User: Which surface of the target does this antibody Fv cover? The target is a LuxR family transcriptional regulator from Synechococcales.

Target: MPTSDLSPAELSVVRLLLEGLSNKAIAQRRVLSIRTVETHISHALGKTGCRSRLELMLWMLARERHQRPEPAGTLPSLPA

Starting design: VH: QITLKESGPTLVKPTQTLTLTCTVSGFSVSDYKVHWIRQPPGKALEWLGVILRNGIIIYNAAFMSRLTITKDNSKNQVVLTMNNMDPVDTATYYCARSPVGSNYFEYWGQGTLVTVSS VL: DIQMTQSPSSLSASVGDRVTITCKASQDISDYLAWYQQKPGKAPKLLIYDASKRYTGVPDRFSGSGYGTDFTFTISSLQPEDIATYFCQQYLELSATFGQGTKLEIK

This is the structural model for those sequences.
Amino acid sequence: MPTSDLSPAELSVVRLLLEGLSNKAIAQRRVLSIRTVETHISHALGKTGCRSRLELMLWMLARERHQRPEPAGTLPSLPA
Amino acid sequence: QITLKESGPTLVKPTQTLTLTCTVSGFSVSDYKVHWIRQPPGKALEWLGVILRNGIIIYNAAFMSRLTITKDNSKNQVVLTMNNMDPVDTATYYCARSPVGSNYFEYWGQGTLVTVSS
Amino acid sequence: DIQMTQSPSSLSASVGDRVTITCKASQDISDYLAWYQQKPGKAPKLLIYDASKRYTGVPDRFSGSGYGTDFTFTISSLQPEDIATYFCQQYLELSATFGQGTKLEIK
């Protein structure tokens, strides 16, 4: 499965979204400023074509399940 | 004081379903994700899957058609079910905890050897 | 999947020797690499995480280094209790993959 060109740092941050962490919690755990976390998320949105935090989380879930991620729209496999 | 312990049958016949229970102490499965990992005799470890603290489940693609992972927060237990066992599935099965936000395995159960033979 | 290749597969050394084991990833995994010790019949024990950080309680003779695809694990002065199999793990991807292990023996 190819990545969508996310850096390891961006993947790390996006995976934490999937685990339900806030930007503040991500910043604390990764020892980053909140602004840096926001930048990683913004870059990930641009690289994946996702338009929201939720879409990025769905993208990451599909990627972790070895499915082709879809930017924008609803993934049918998203847990409720 | 953090412990994990695998329990269940040690001998399973081919085609049968294996059910293993991981009972944890010193932390809650509502706060941490728990993984299942196995090690065939003399071979490398194989990651099977994980249940996240929020209940999301992710399986290794090679096993996903035969695996079910569930948890019971009130019992502090995680359960692995693996269908259609084959002698090649003979392995020591571990449950393990990784930190929130990372996936190295800081705490392991002692493991349980499951032998699949006629 | 990301493949992890260890070298050597086995090695024999004397007490007091410096021991070096390498692990190579099939693609860039940054520093998302851990090293484990496993004694026969026992569960693995975490020694090193994030390529170079010692886990709590791990003696300082154990160290790790590397970034990207090439990683090194070192025991600075081998002790008798260090007889075990050592292996690496990548966790850049959630579907973790493990090296095949290096069996360390005392001469």
């Amino acid at each position: 499965m190819p990545t969508s060109d996310l850096s390891p740092a961006e993947l790390s941050v996006v995976r934490l979204l999937l685990e339900g962490l806030s930007n503040k919690a991500i910043a604390q755990r990764r020892v980053l400023s909140i602004r840096t976390v926001e930048t990683h998320i913004s870059h990930a949105l641009g690289k994946t074509g996702c338009r929201s935090r939720l879409e990025l989380m769905l993208w990451m879930l599909a990627r972790e399940r070895h499915q082709r991620p879809e930017p924008a729209g609803t993934l049918p496999s998203l847990p409720a | 004081q953090i412990t994990l312990k695998e329990s269940g049958p040690t001998l399973v016949k081919p085609t049968q379903t294996l059910t293993l229970t991981c009972t944890v102490s010193g932390f809650s499965v509502s706060d941490y994700k728990v993984h299942w990992i196995r090690q065939p005799p003399g071979k490398a470890l194989e990651w099977l899957g994980v249940i996240l603290r929020n209940g999301i489940i992710i399986y290794n693609a090679a096993f996903m058609s035969r695996l079910t992972i569930t948890k019971d927060n009130s019992k502090n237990q995680v359960v692995l079910t693996m269908n259609n066992m084959d002698p090649v599935d003979t392995a020591t099965y571990y449950c393990a905890r990784s930190p929130v936000g990372s996936n190295y395995f800081e705490y392991w159960g002692q493991g349980t050897l499951v032998t699949v033979s006629s | 999947d990301i493949q992890m290749t260890q070298s050597p597969s086995s090695l024999s050394a004397s007490v007091g020797d410096r021991v070096t084991i390498t692990c190579k990833a099939s693609q860039d995994i940054s520093d998302y690499l851990a090293w484990y010790q496993q004694k026969p019949g026992k569960a693995p024990k975490l020694l090193i995480y994030d390529a170079s950080k010692r886990y709590t309680g791990v003696p300082d003779r154990f160290s790790g280094s590397g970034y990207g695809t090439d990683f090194t694990f070192t025991i600075s002065s081998l002790q008798p209790e260090d007889i075990a199999t050592y292996f690496c793990q990548q966790y850049l991807e959630l579907s973790a993959t493990f090296g095949q292990g290096t069996k360390l023996e005392i001469k």

Reply: It covers a mostly helical surface. Numbering sequentially along each chain, VH meets target L18, E19, L21, R29 and the stretch from L61 to H66, while VL reaches target P8, L11, S12, R15, R30 and E64. All structures and binding effects here are computed, and none has been tested experimentally.

User: What does VH K33Y do in the first trial?

Reply: The model makes it less likely to bind than the start, which remains the incumbent, or best design so far. VH K33, in CDR-H1, packs against target E19 and forms a salt bridge with it. The variant has no reliable pose, but the loss of lysine's fit and charge is a plausible cause.

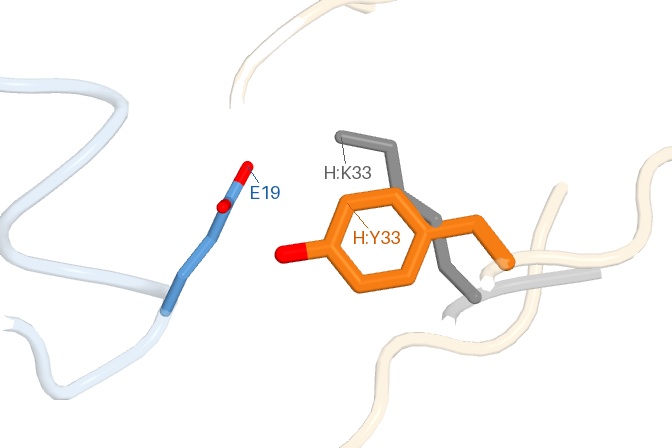
VH K33Y near target E19, with the old side chain gray, the new one orange and the target blue. Only one of the repeated predictions is pictured each time, with dashes for its possible hydrogen bonds; the discussion ignores those that don't recur across predictions.

User: And VL L92F, in CDR-L3?

Reply: Its predicted chance of binding is about the same, so leucine stays. Phenylalanine keeps the packing against target L11 and the backbone hydrogen bond to R15, but leaves P8. Gains elsewhere at target L61 and E64 may offset losses at P8 and S12.

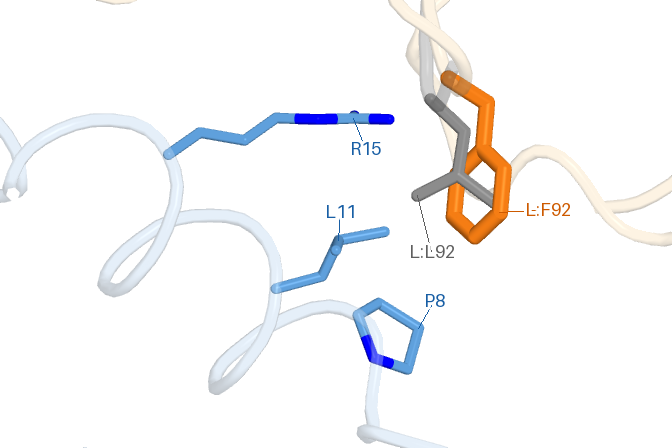
VL L92F with target P8, L11 and R15.

User: What about VH K33R with VH R53H?

Reply: The pair is less likely to bind, by the model, and is dropped. Both original residues engage target E19, VH K33 through its salt bridge and VH R53 through a hydrogen bond to the target backbone. The variant's placement is uncertain, and this trial cannot separate the substitutions.

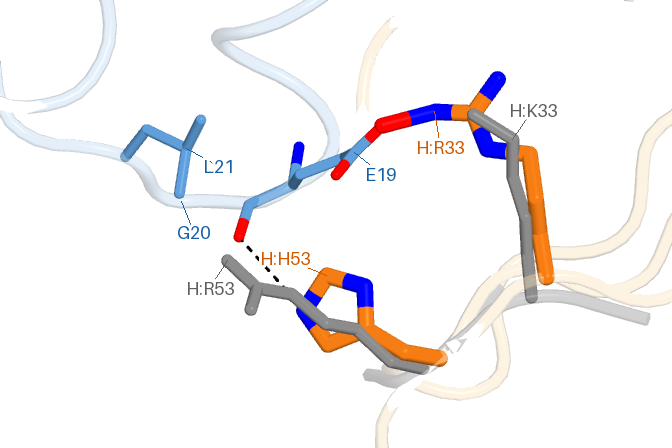
VH K33R and R53H with target E19, G20 and L21.

User: How does VL Y32L fare?

Reply: It is predicted to be far more likely to bind and becomes the incumbent. The CDR-L1 tyrosine packs against target P8 and S12 and hydrogen-bonds to S12 and R30, whereas leucine only grazes S12. Meanwhile, VL E93 gains a salt bridge to target R15. The smaller side chain may let VL settle better, though its own contacts do not explain the gain.

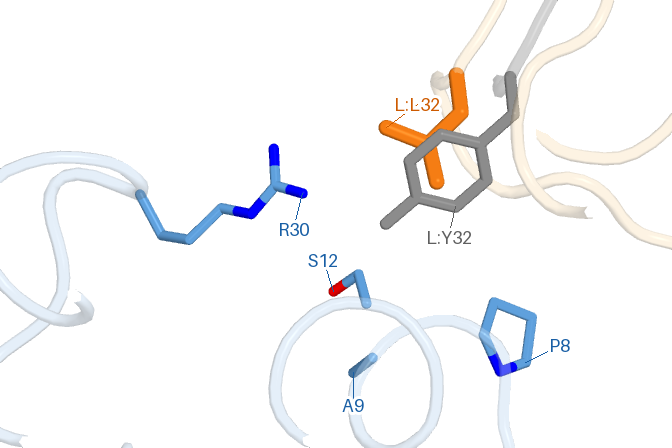
VL Y32L with target P8, A9, S12 and R30.

User: What happens with VL L94D?

Reply: Binding becomes much less likely in the model. This CDR-L3 leucine rests against target R15 and E64. No dependable pose emerges for aspartate, which presumably sacrifices that packing and brings a negative charge near target E64.

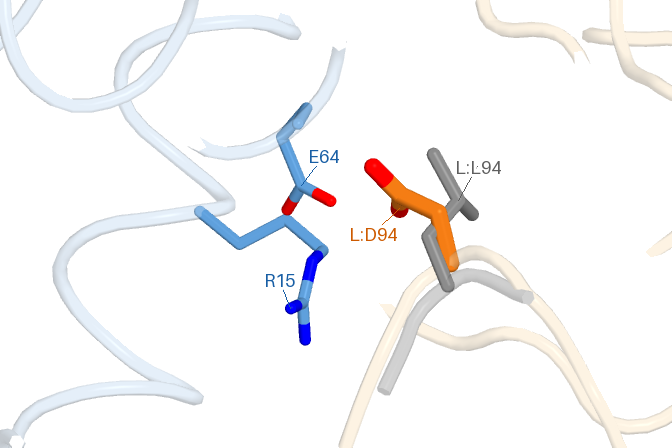
VL L94D laid onto the incumbent's pose, with target R15 and E64.

User: And VH G101D, in CDR-H3?

Reply: The model rates it far less likely to bind. The glycine backbone hydrogen-bonds to target E19. The new contacts are uncertain, but a side chain may crowd this close approach, and an acidic one could also repel the glutamate.

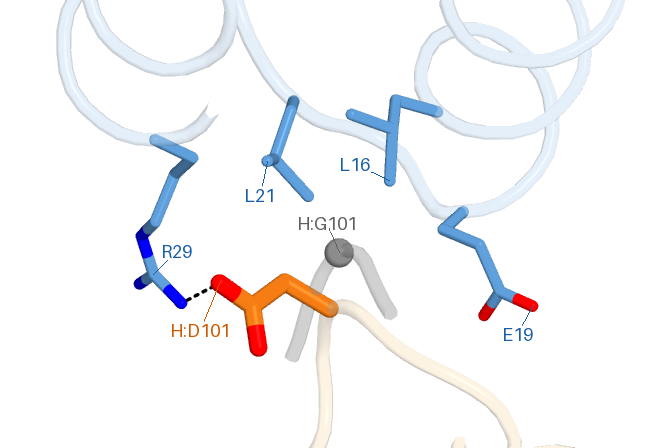
VH G101D with target L16, E19, L21 and R29.

User: What does VH L52A do?

Reply: It leaves the design much less likely to bind, by prediction. This CDR-H2 leucine lies against target L18. Alanine may be too short to reach it or to support the loop, although there is no trustworthy pose to confirm either.

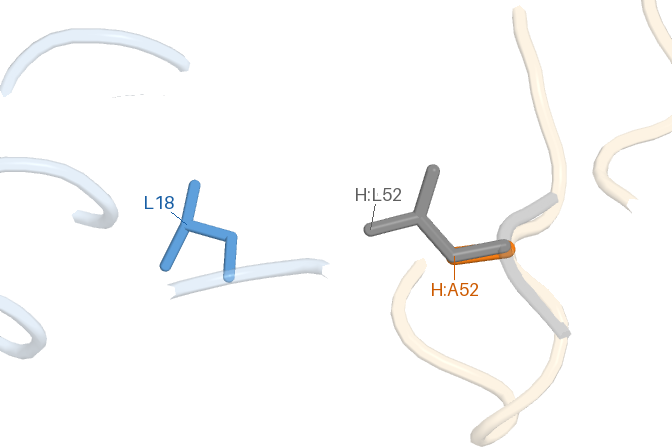
VH L52A laid onto the incumbent's pose, with target L18.

User: What about VH K33R alone?

Reply: The computed likelihood of binding falls sharply. Lysine's salt bridge to target E19 gives way to an uncertain pose. Since arginine keeps the charge, and tyrosine also fares worse, the site seems to need lysine's shape as well as its charge.

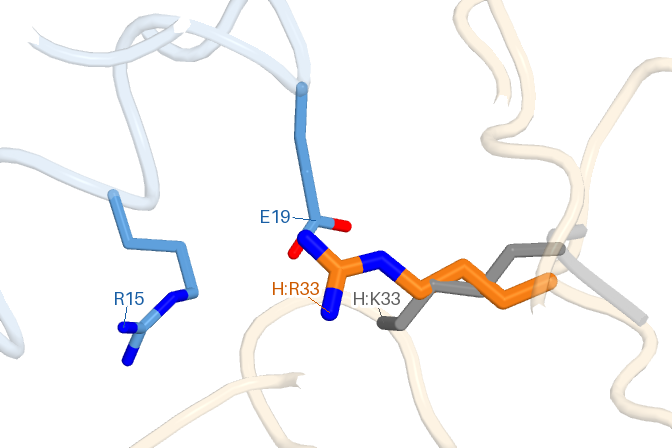
VH K33R laid onto the incumbent's pose, with target R15 and E19.

User: How about VH V100W, in CDR-H3?

Reply: That variant is far less likely to bind, by the model. Valine packs against target L21 and R29. Tryptophan contacts both and adds target E19, but VH L52, R53 and N54 lose their contacts with target L18 and E19. The large ring appears to displace CDR-H2.

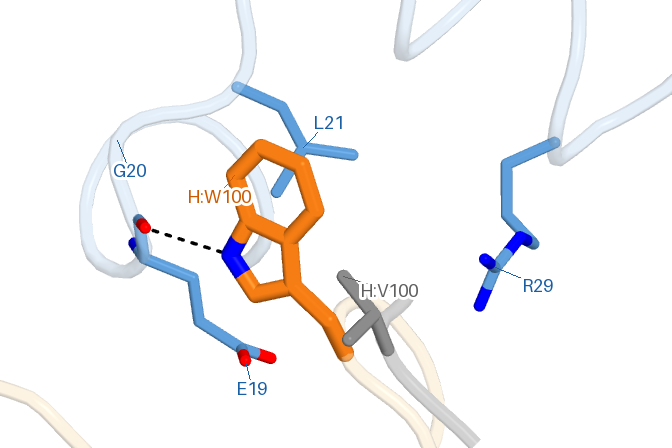
VH V100W with target E19, G20, L21 and R29.

User: And VH N54E together with VL S30F?

Reply: Predicted binding is much less likely. VH N54 hydrogen-bonds to the backbone of target L18, and VL S30 brushes target P8. Losing that hydrogen bond could matter, but with paired substitutions and no settled pose, neither can be singled out.

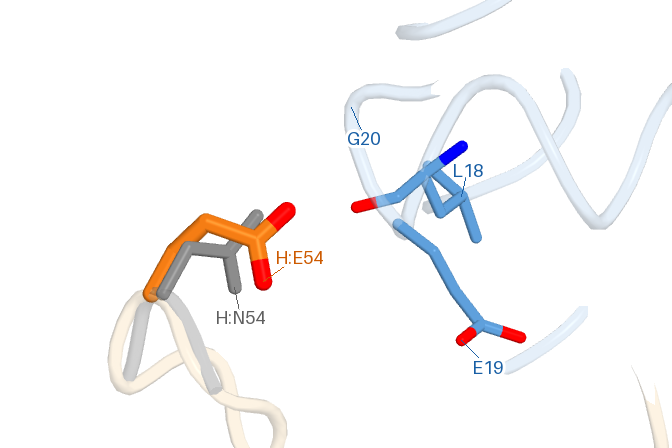
VH N54E laid onto the incumbent's pose, with target L18, E19 and G20.

User: What comes of VH Y59D with VH V100A?

Reply: The model finds this pair far less likely to bind. VH Y59 lightly touches target H66, while VH V100 sits against target L21 and R29. Both substitutions remove nonpolar surface, but the variant cannot be placed reliably and their shares are unknown.

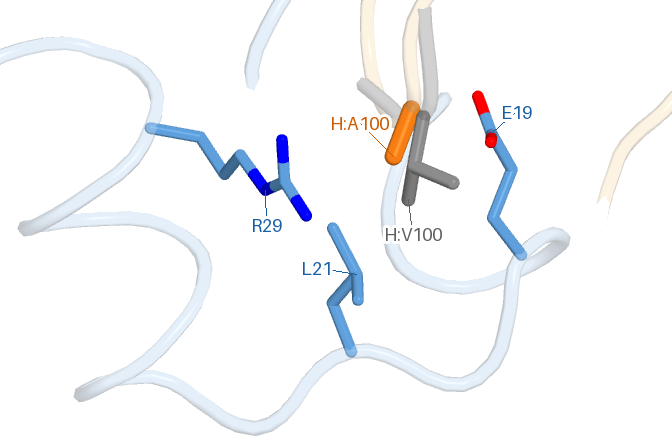
VH V100A laid onto the incumbent's pose, with target E19, L21 and R29.

User: And VH R53H with VL E93L?

Reply: Together they are more likely to bind, by the model, and join VL Y32L in the incumbent. Histidine keeps the hydrogen bond to the backbone of target E19 and adds packing there. VL E93 forms salt bridges with target R15 and R63 but lies near the like-charged E64; leucine just skims R15, M60 and E64. VL L94 gains a backbone hydrogen bond to target E64, and VL L32 now meets target R30. VH I56 replaces VH L52 against target L18, and VH V100 leaves target L21. Better packing and relieved repulsion may both help, but neither substitution is isolated.

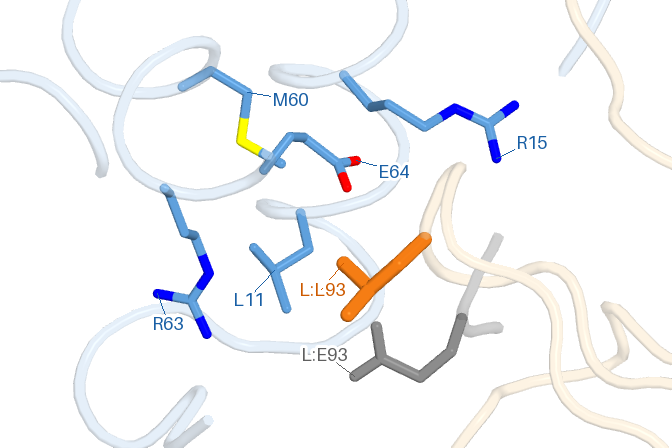
VL E93L with target L11, R15, M60, R63 and E64.

User: What does VH G55S change?

Reply: Binding is about as likely as before in the model, so glycine stays. Neither residue at this CDR-H2 position makes a steady target contact, and new packing between VH I56 and target P79 brings no evident benefit.

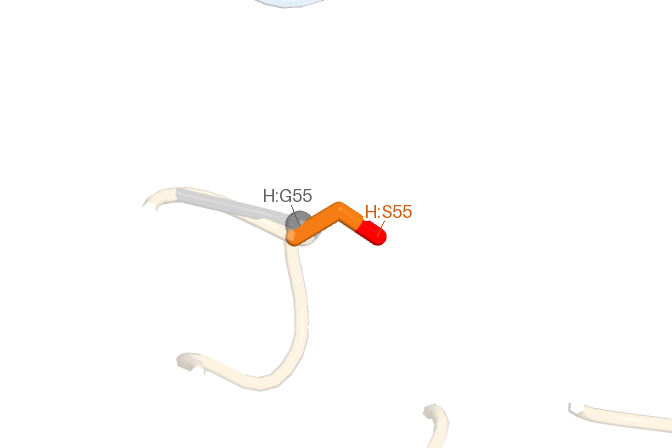
VH G55S, with no target residue close enough to draw.

User: What happens with VH I58K and VH G101F together?

Reply: The pair is much less likely to bind, by the model. VH I58, in CDR-H2, packs against target E64 and R65, and the VH G101 backbone hydrogen-bonds to target E19. No reliable pose results. Crowding at VH position 101 would fit the aspartate result, but either substitution could be responsible.

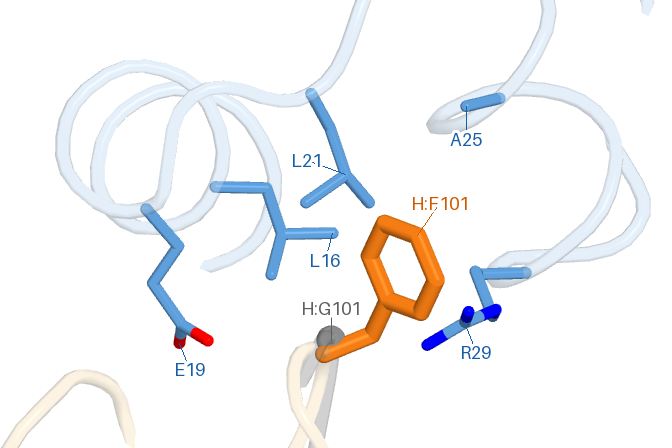
VH G101F laid onto the incumbent's pose, with target L16, E19, L21, A25 and R29.

User: How does VL S30H fare?

Reply: It is predicted to be less likely to bind. This CDR-L1 serine grazes target P8 and R30, whereas histidine leans on A9, and VH I56 loses its packing against target L18. The ring may shift the Fv unfavorably.

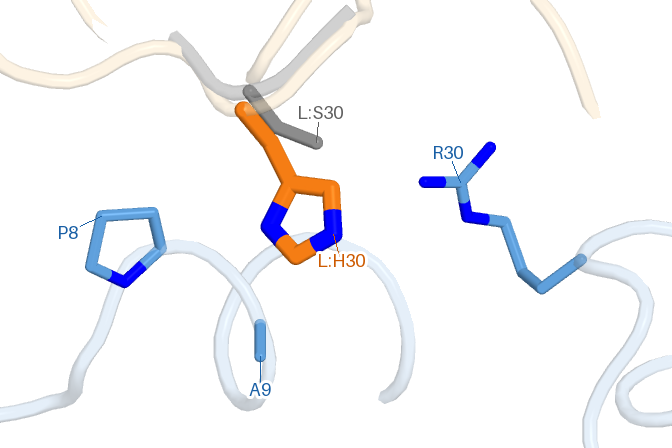
VL S30H with target P8, A9 and R30.

User: And VL S30L?

Reply: By the model, it is more likely to bind, and it becomes the incumbent. Leucine turns serine's glancing contact into packing against target P8. An aliphatic side chain plausibly suits proline's nonpolar ring better than serine does, or histidine, which goes to target A9 instead.

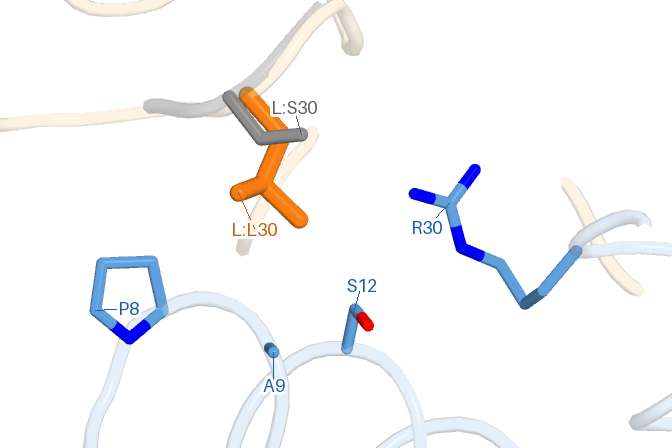
VL S30L with target P8, A9, S12 and R30.

User: What about VH I57Y with VH S102E?

Reply: The predicted likelihood of binding hardly moves, so the incumbent stands. Tyrosine keeps the backbone hydrogen bond to target R65 and adds packing. Where serine brushes target R15, E19 and R29, glutamate packs against R29 and forms a salt bridge. VH I56 loses target L18, perhaps cancelling these gains.

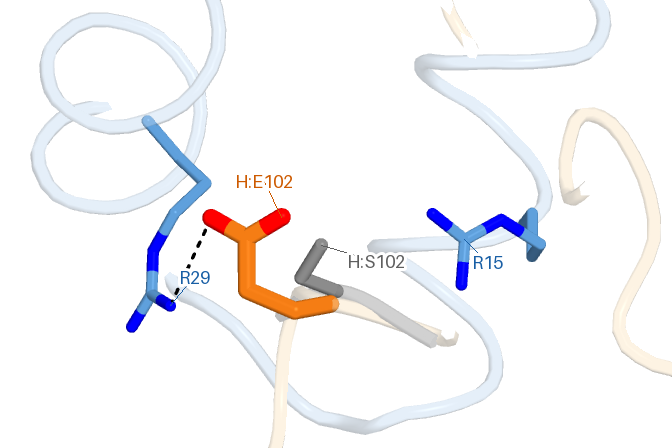
VH S102E with target R15 and R29.

User: Which design is best overall?

Reply: The one carrying VH R53H and VL S30L, Y32L and E93L, predicted to be far more likely to bind than the start.

Final design: VH: QITLKESGPTLVKPTQTLTLTCTVSGFSVSDYKVHWIRQPPGKALEWLGVILHNGIIIYNAAFMSRLTITKDNSKNQVVLTMNNMDPVDTATYYCARSPVGSNYFEYWGQGTLVTVSS VL: DIQMTQSPSSLSASVGDRVTITCKASQDILDLLAWYQQKPGKAPKLLIYDASKRYTGVPDRFSGSGYGTDFTFTISSLQPEDIATYFCQQYLLLSATFGQGTKLEIK

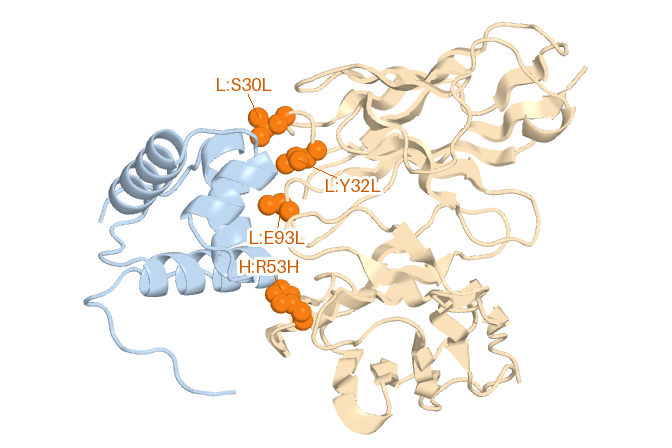
The final complex, with the target pale blue, the binder pale orange and side chains that differ from the start as orange spheres.

User: What does this target want from a binder?

Reply: The predictions favor a close fit around target L18 and E19: lysine at VH 33 for the salt bridge, glycine at VH 101, and VH H53 and N54 hydrogen-bonding to the target backbone. They favor medium-sized aliphatic side chains, with VL L30 and L92 on target P8, VL L32 on target R30, and VH I58 and VL L94 on target E64, while keeping VH L52 and V100. They disfavor replacing VH K33, an acid at VH 101 or VL 94, and a bulky ring at VH 100. Extra contacts appear to bring little when the hold on target L18 is lost.